User: The target is a TetR family transcriptional regulator from Bacillales: MYIVRDNFPVQSFASSMSSASKGAPSFHNKFIAFLIEEFKDEMDKVKNKGLSEDVIVKFAANAYVGVLVSWLKEGMPSSPDIMAKELGILLERIV

The starting nanobody, numbered sequentially along its chain, is: QVQLVESGGGLVQPGRSLRLSCAASGYNLSTGIAAWYRQAPGKQRELVASIFFDGFINYADSVKGRFTISRDNGKNTVYLQMNSLKPEDTAVYYCNVGVFSYWGQGTQVTVSS

Predicted complex (target, then binder):
């Protein structure tokens, strides 16, 4: 059982979006595509009764990035460590 | 199965250089993400450098200008070039890849007179 406990992807995303003058749509979409492939490799099929794998991984990837984008727009009200821990718990429940 | 093997650590004098390597199997670094962390005795593990699938690189402030992360996609390996080493760089250095966090065993770096 894997838990996304380390904040490296969240910290790097925040740094990239903050220092590059963009939440550029191309980086955003590339990150979603990357997450879809990562989630496919870690899919927990027992939790996903009656749902297609494709829908589940797309749901999780878009939600992950959507939460990060919102968090950045709000000025990072919680630390990257806290954000990474909360997203990891959500991913464990969904994927 | 993801496996990471770090190498290149050692004992060096201040001002010297080391190059750490992290060879990955079961994870494709050309389309993936990787980072180096370090942990000194009695301290929390900290992010040192990271590299994303599109080439975005980030560094901790304490290592900017001295350390360089890179990758060789042909060898599926990520590197940390560590120049101008200081005693405060003494730590176990860990490679980490992927969103689900796969860790190597770590390699010791000791900077001492």
């Amino acid at each position: 059982m894997y838990i996304v406990r380390d904040n490296f992807p969240v910290q790097s995303f925040a740094s990239s979006m903050s220092s590059a003058s963009k939440g550029a749509p191309s980086f955003h979409n590339k990150f979603i595509a990357f997450l879809i492939e990562e989630f496919k490799d870690e899919m927990d099929k027992v939790k996903n009764k009656g749902l297609s794998e494709d829908v589940i991984v797309k749901f999780a990837a878009n939600a992950y990035v959507g939460v990060l984008v919102s968090w950045l727009k709000e000025g990072m009200p919680s630390s990257p460590d806290i954000m990474a821990k909360e997203l990891g718990i959500l991913l464990e429940r969904i994927v | 199965q993801v496996q990471l093997v770090e190498s290149g650590g050692g004992l060096v004098q201040p001002g010297r250089s080391l190059r750490l390597s992290c060879a990955a199997s079961g994870y494709n670094l050309s389309t993936g993400i990787a980072a180096w962390y370090r942990q000194a005795p009695g301290k929390q593990r900290e992010l040192v450098a990271s590299i994303f699938f599109d080439g975005f690189i980030n560094y901790a402030d304490s290592v900017k200008g001295r350390f360089t992360i890179s990758r060789d996609n042909g060898k599926n390996t990520v590197y940390l070039q560590m120049n101008s080493l200081k005693p405060e760089d003494t730590a176990v250095y860990y490679c980490n890849v992927g969103v689900f966090s796969y860790w190597g065993q770590g390699t010791q770096v000791t900077v001492s007179s």

Model: All structures and binding effects here are computed, and would need experiments to confirm them.

User: What does glycine in place of the binder's Ser101 do? This CDR3 serine hydrogen-bonds to target Asp6.

Model: It is predicted to be tolerated, without a gain, so the starting sequence remains the working design. Glycine only grazes Asp6, suggesting that the hydrogen bond contributes little.

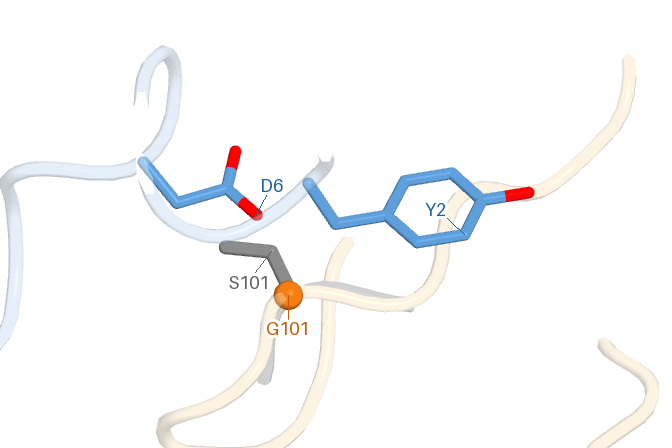
Glycine in place of Ser101 near target Tyr2 and Asp6, with the old residue gray, the new orange and the target blue. Only one of the repeated predictions is pictured each time, with dashes for its possible hydrogen bonds; the discussion ignores those that don't recur across predictions.

User: What about tyrosine in place of Ile33, phenylalanine in place of Ala35, and threonine in place of both Asp54 and Val99? Between them, the originals touch target Phe8, Pro9, Phe27, Phe34, Leu35 and Glu38.

Model: This candidate comes out far behind in the prediction, with no reliable pose. Two added rings may crowd Phe8, but no single mutation can be blamed.

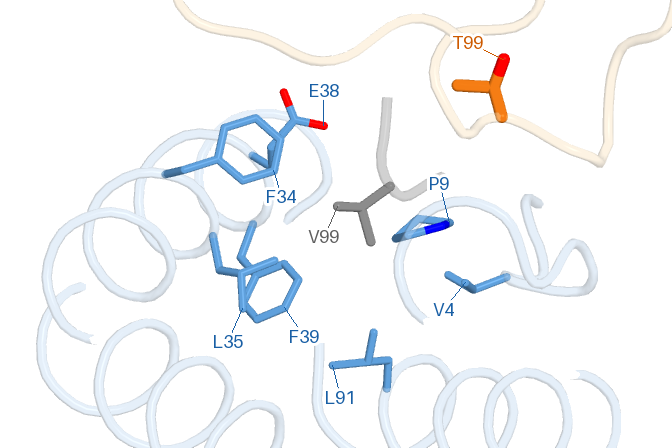
Threonine in place of Val99, overlaid on the earlier pose beside target Phe34, Leu35 and Glu38.

User: Consider tyrosine in place of Phe52, asparagine in place of Phe53, aspartate in place of Gly98 and lysine in place of Val99. The CDR2 rings together cover target Phe8, Phe27, Phe31 and Phe34, while the CDR3 pair sits by target Glu38.

Model: Computed binding goes down sharply, and the binder's placement is uncertain. Greater polarity probably suits this largely hydrophobic surface poorly.

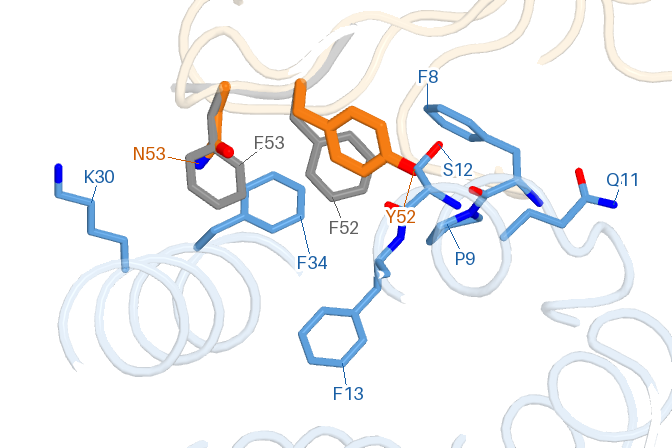
Tyrosine in place of Phe52 and asparagine in place of Phe53, overlaid on the earlier pose near target Phe8 and Phe34.

User: And in CDR1, tryptophan in place of Gly32 with threonine in place of Ile33? Glycine skims target Phe34, and isoleucine rests against target Phe8, Pro9 and Phe34.

Model: The pair scores far below the working design. No dependable pose emerges, so crowding by tryptophan and lost isoleucine packing are only possibilities.

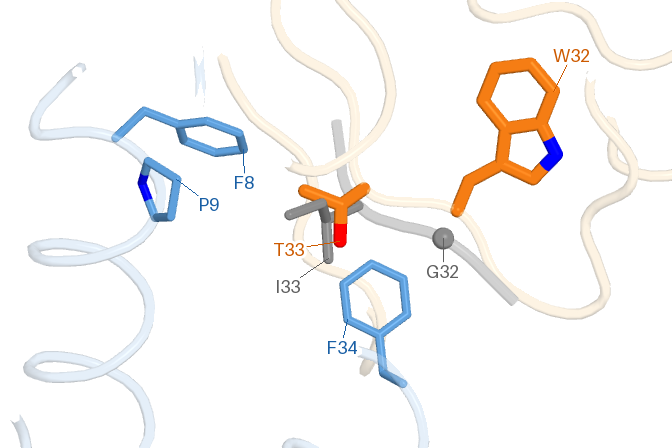
Tryptophan in place of Gly32 and threonine in place of Ile33, with target Phe8, Pro9 and Phe34.

User: Next is glycine in place of both Ile33 and Ser101, tyrosine in place of Phe53 and aspartate in place of Phe56. On the target, the originals meet Phe8, Asp6, Phe31 and Ser16 respectively, among others.

Model: This candidate is less likely to bind, by the model. Tyrosine hydrogen-bonds to the Phe31 backbone, and aspartate bonds to Ser16 and forms a salt bridge with target Lys22. However, binder Gly33 hardly reaches Phe8, and binder Trp103 loses its hydrogen bond to Asp6. Those losses may outweigh the polar gains.

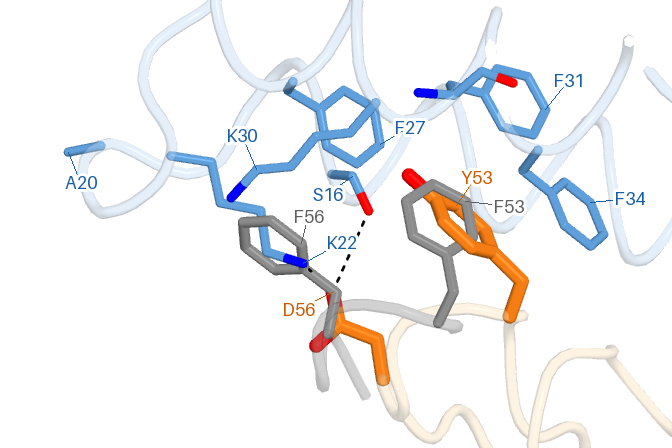
Tyrosine in place of Phe53 and aspartate in place of Phe56, with target Ser16, Lys22 and Phe31.

User: What about aspartate in place of Phe56 alone, where the ring lies against target Ser16?

Model: It comes out ahead in the prediction and becomes the working design. Aspartate only brushes Ser16, but binder Phe52 now reaches target Phe13, and binder Phe100 reaches target Leu91. Removing the ring may let the binder settle better elsewhere.

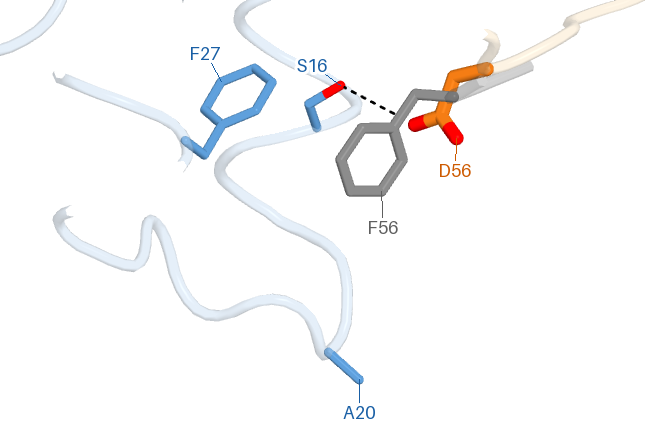
Aspartate in place of Phe56, with target Ser16, Ala20 and Phe27.

User: Now take leucine in place of Ile33, proline in place of both Ser50 and Ile51, and phenylalanine in place of Tyr102. The first three border target Phe8, and the tyrosine hydrogen-bonds to target Glu42.

Model: The combination is predicted to be very damaging, and the model cannot place it confidently. Prolines lack backbone amide hydrogens, so two together could disrupt the strand entering CDR2.

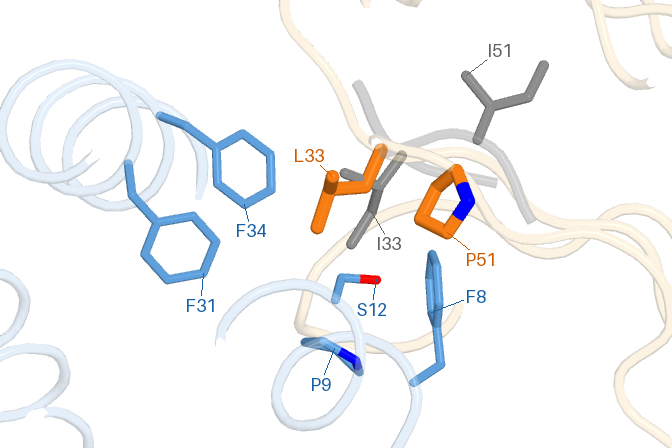
Leucine in place of Ile33 and proline in place of Ile51, with target Phe8, Pro9 and Phe34.

User: How about methionine in place of Phe52, aspartate in place of Phe53, asparagine in place of Val99 and lysine in place of Tyr102? Their present target partners include Phe13, Phe31, Leu35 and Glu42 respectively.

Model: Computed binding goes down steeply, with no trustworthy pose. Stripping away three aromatic rings and a valine plausibly removes too much nonpolar surface.

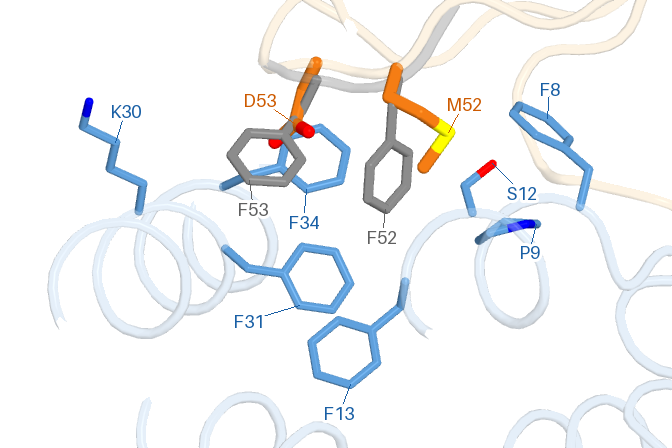
Methionine in place of Phe52 and aspartate in place of Phe53, overlaid on the earlier pose near target Phe13, Phe31 and Phe34.

User: Another candidate has proline in place of Tyr27, tryptophan in place of Phe52, and phenylalanine in place of both Val99 and Tyr102. Tyr27 and Val99 hydrogen-bond to target Glu38, Tyr102 to target Glu42, and Phe52 nestles among target Phe13, Phe27 and Phe31.

Model: It scores far below the working design. Binder Phe99 spreads onto target Pro9, Phe39 and Leu91, but tryptophan misses Phe13 and both tyrosine hydrogen bonds vanish. Extra bulk apparently cannot compensate, though the effects are not separable.

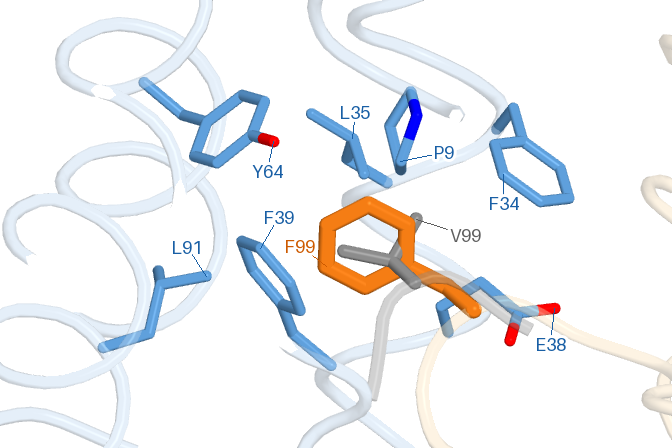
Phenylalanine in place of Val99, with target Pro9, Glu38, Phe39 and Leu91.

User: What follows from leucine in place of Phe52, serine in place of Asp56, lysine in place of Gly98 and glycine in place of Ser101? Phe52 sits in that same aromatic patch, Asp56 and Gly98 graze target Ser16 and Glu38 respectively, and Ser101 bonds to target Asp6.

Model: Computed binding goes up, and all four mutations enter the working design. Lysine lies along Glu38 and forms salt bridges with target Asp41 and Glu42. Serine hydrogen-bonds to Ser16, leucine fits against target Phe8, Ser12 and Phe13, and glycine makes only glancing contacts. Charge pairing is a plausible contributor, but lysine is not tested alone.

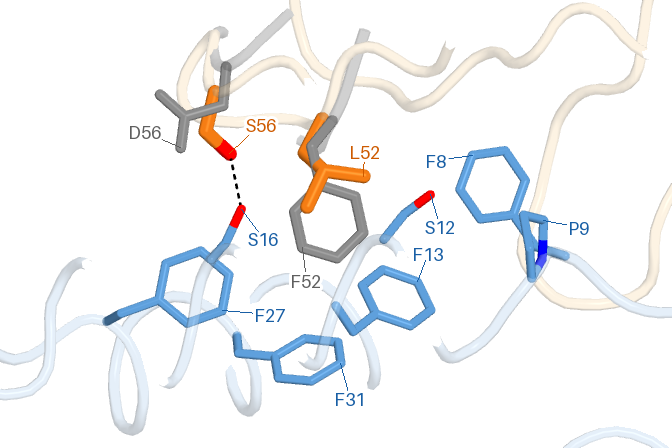
Leucine in place of Phe52 and serine in place of Asp56, with target Phe8, Ser12, Phe13 and Ser16.

User: And histidine in place of Phe53 with alanine in place of Val99? Both originals touch target Phe34, with the ring also on target Phe27 and Phe31, and valine on target Leu35, Phe39 and Tyr64.

Model: By the model, this pair is much less likely to bind. Its pose is unresolved, but both replacements are smaller and less hydrophobic, which could leave these patches poorly filled.

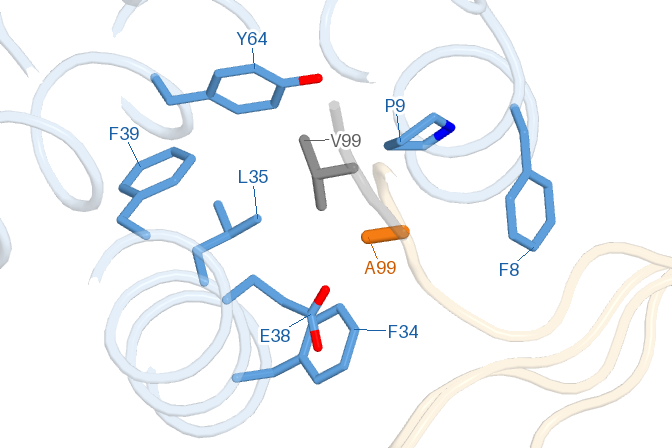
Alanine in place of Val99, with target Phe34, Leu35, Phe39 and Tyr64.

User: Suppose there is valine in place of Tyr27, tyrosine in place of Phe53, serine in place of Phe100 and arginine in place of Gly101. On the target side, Tyr27 meets Glu38, Phe53 the aromatic patch, and Phe100 the surface around Phe39 and Leu91, while Gly101 skims the Asp6 loop.

Model: That comes out far behind in the prediction, without a convincing pose. Several contact points change at once, leaving the cause open.

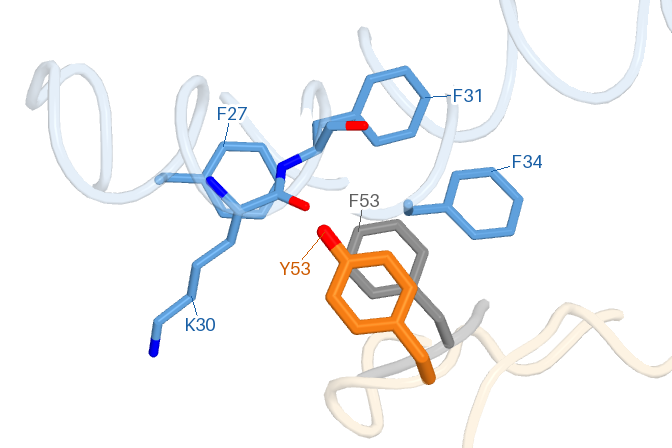
Tyrosine in place of Phe53, with target Phe27, Lys30, Phe31 and Phe34.

User: What of tyrosine in place of Phe53 with threonine in place of Ser56? The ring contacts target Phe27, Lys30, Phe31 and Phe34, and serine bonds to target Ser16.

Model: These mutations are predicted to be damaging. Tyrosine keeps only Phe31 and Phe34, threonine loses the Ser16 bond, and binder Arg45 loses its salt bridge to target Asp6. Either small addition might disturb a close fit.

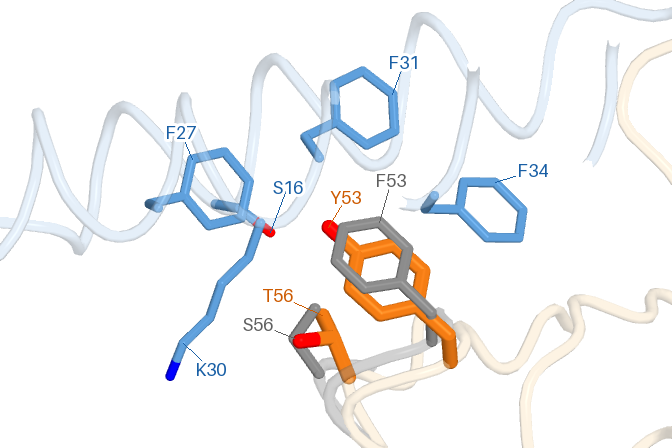
Tyrosine in place of Phe53 and threonine in place of Ser56, with target Ser16, Phe31 and Phe34.

User: How does arginine in place of Gly32 fare? The glycine scarcely reaches target Phe34.

Model: It scores far below the working design. Arginine leans on Phe34 and forms salt bridges with target Glu38 and Asp41, but the binder shifts: its Ile33, Tyr37 and Arg45 let go of target Phe13, Pro9 and Asp6 respectively. As with the tryptophan candidate, there may be too little room here.

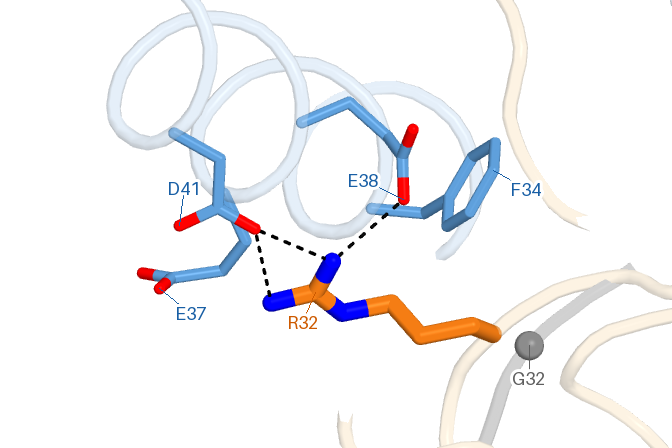
Arginine in place of Gly32, with target Phe34, Glu38 and Asp41.

User: And methionine in place of Phe53, the ring against target Phe27, Lys30, Phe31 and Phe34?

Model: Computed binding goes down a long way. Methionine touches the same residues, so the local contacts do not explain it, although binder Ile33, Tyr37 and Arg45 again lose those partners. A flat, rigid ring may seat the binder better than a flexible chain.

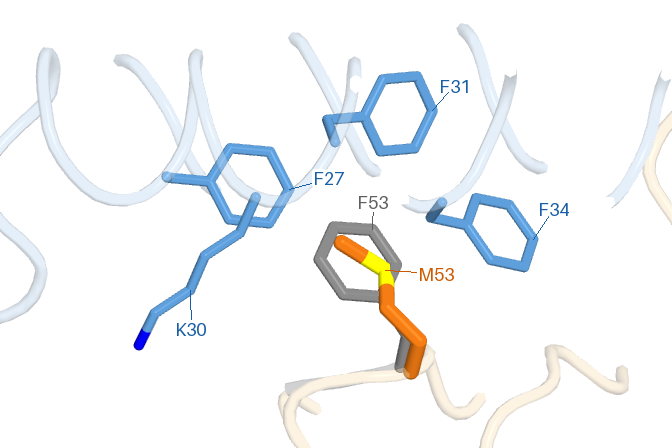
Methionine in place of Phe53, with target Phe27, Lys30, Phe31 and Phe34.

User: What about isoleucine in place of Tyr27? This CDR1 tyrosine rests on target Glu38 and hydrogen-bonds to it.

Model: The mutation is predicted to be severely damaging. Isoleucine finds no lasting target contact, and the same three contacts elsewhere disappear. Tyrosine's reach and hydroxyl probably matter, consistent with the candidates carrying proline or valine here.

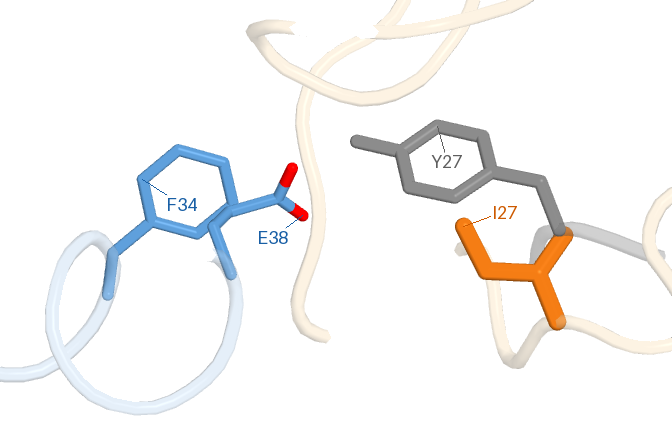
Isoleucine in place of Tyr27, with target Phe34 and Glu38.

User: Consider glycine in place of Asn58 and leucine in place of Asn96. The former, in CDR2, hydrogen-bonds to target Ser15, while the latter, in CDR3, lightly touches target Asp6, Phe8 and Pro9.

Model: This pair is predicted to be advantageous and joins the working design. Leucine presses against Phe8, glycine has no stable partner, and binder Val99 loses its packing against target Glu38. Better burial of Phe8 may outweigh the lost Ser15 bond, though neither mutation is isolated.

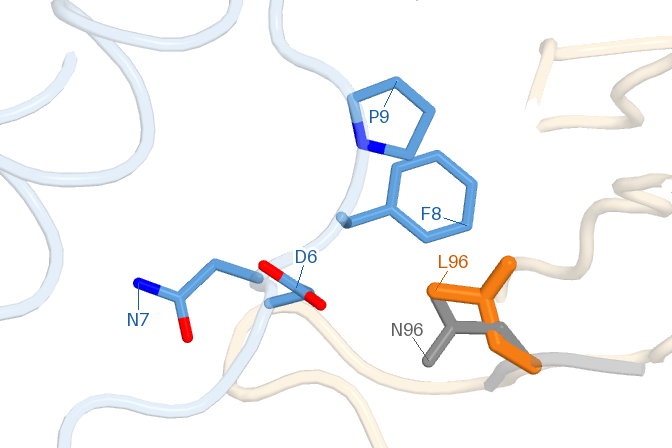
Leucine in place of Asn96, with target Asp6, Phe8 and Pro9.

User: What does leucine in place of Phe100 do? That CDR3 ring touches target Arg5, Phe39, Glu42, Leu91, Glu92 and Val95.

Model: Computed binding stays about level, and the working design keeps phenylalanine. Leucine retains only Glu42 and Leu91, suggesting that the ring's wider reach adds little.

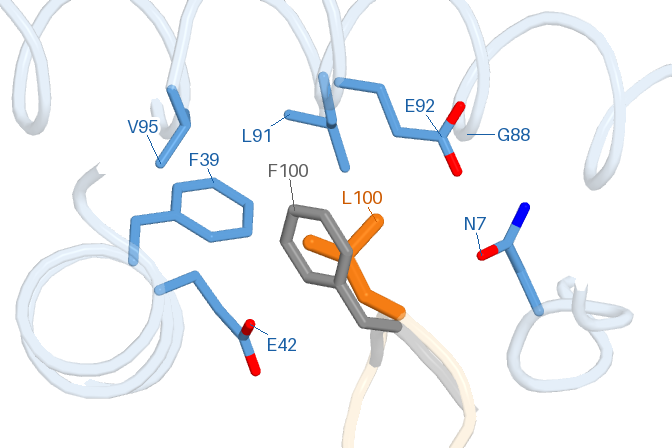
Leucine in place of Phe100, with target Phe39, Glu42, Leu91 and Val95.

User: Which design is best overall?

Model: The one with leucine in place of Phe52 and Asn96, serine in place of Phe56, glycine in place of Asn58 and Ser101, and lysine in place of Gly98. It comes out far ahead of the start in the prediction, with a confidently modelled interface.

Its sequence is: QVQLVESGGGLVQPGRSLRLSCAASGYNLSTGIAAWYRQAPGKQRELVASILFDGSIGYADSVKGRFTISRDNGKNTVYLQMNSLKPEDTAVYYCLVKVFGYWGQGTQVTVSS

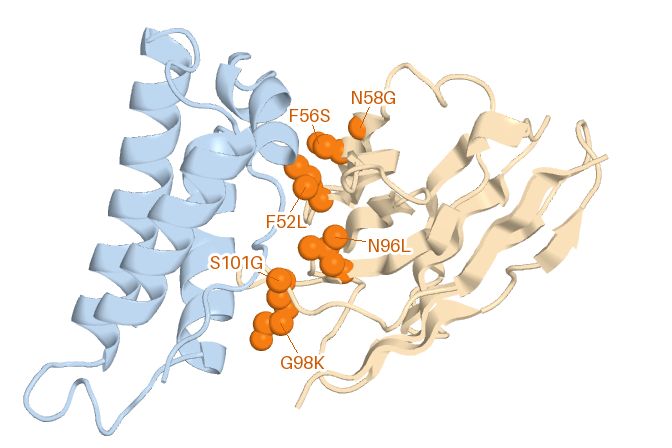
The whole final complex, with the target pale blue, the binder pale orange and side chains that differ from the start as orange spheres.

User: What does this target want from a binder?

Model: The predictions favor hydrophobic packing bordered by polar contacts. Aliphatic side chains at binder Ile33, Ala35, Leu52 and Leu96 surround target Phe8, while binder Phe53 supplies a plain aromatic ring for target Phe27, Phe31 and Phe34. Binder Val99 meets target Tyr64 and makes backbone hydrogen bonds to target Phe8 and Glu38, and binder position 100 accepts phenylalanine or leucine against target Leu91.

The target's acidic Glu38 and Glu42 suit hydrogen-bond donors and positive charge, provided by binder Tyr27, Tyr102 and Lys98. Small hydroxyl side chains at binder Ser50 and Ser56 pair with target Ser12 and Ser16, and the binder's framework Arg45 and Trp103 hold target Asp6.

In the binder, the predictions argue against bulk at Gly32 and against replacing Tyr27 or Phe53. Less certainly, since the mutations come in groups, they disfavor prolines at positions 50 and 51 and changes to Ile33 or Val99. Added salt bridges accompany a predicted gain in one candidate and losses in others, so they need weighing against the contacts given up elsewhere.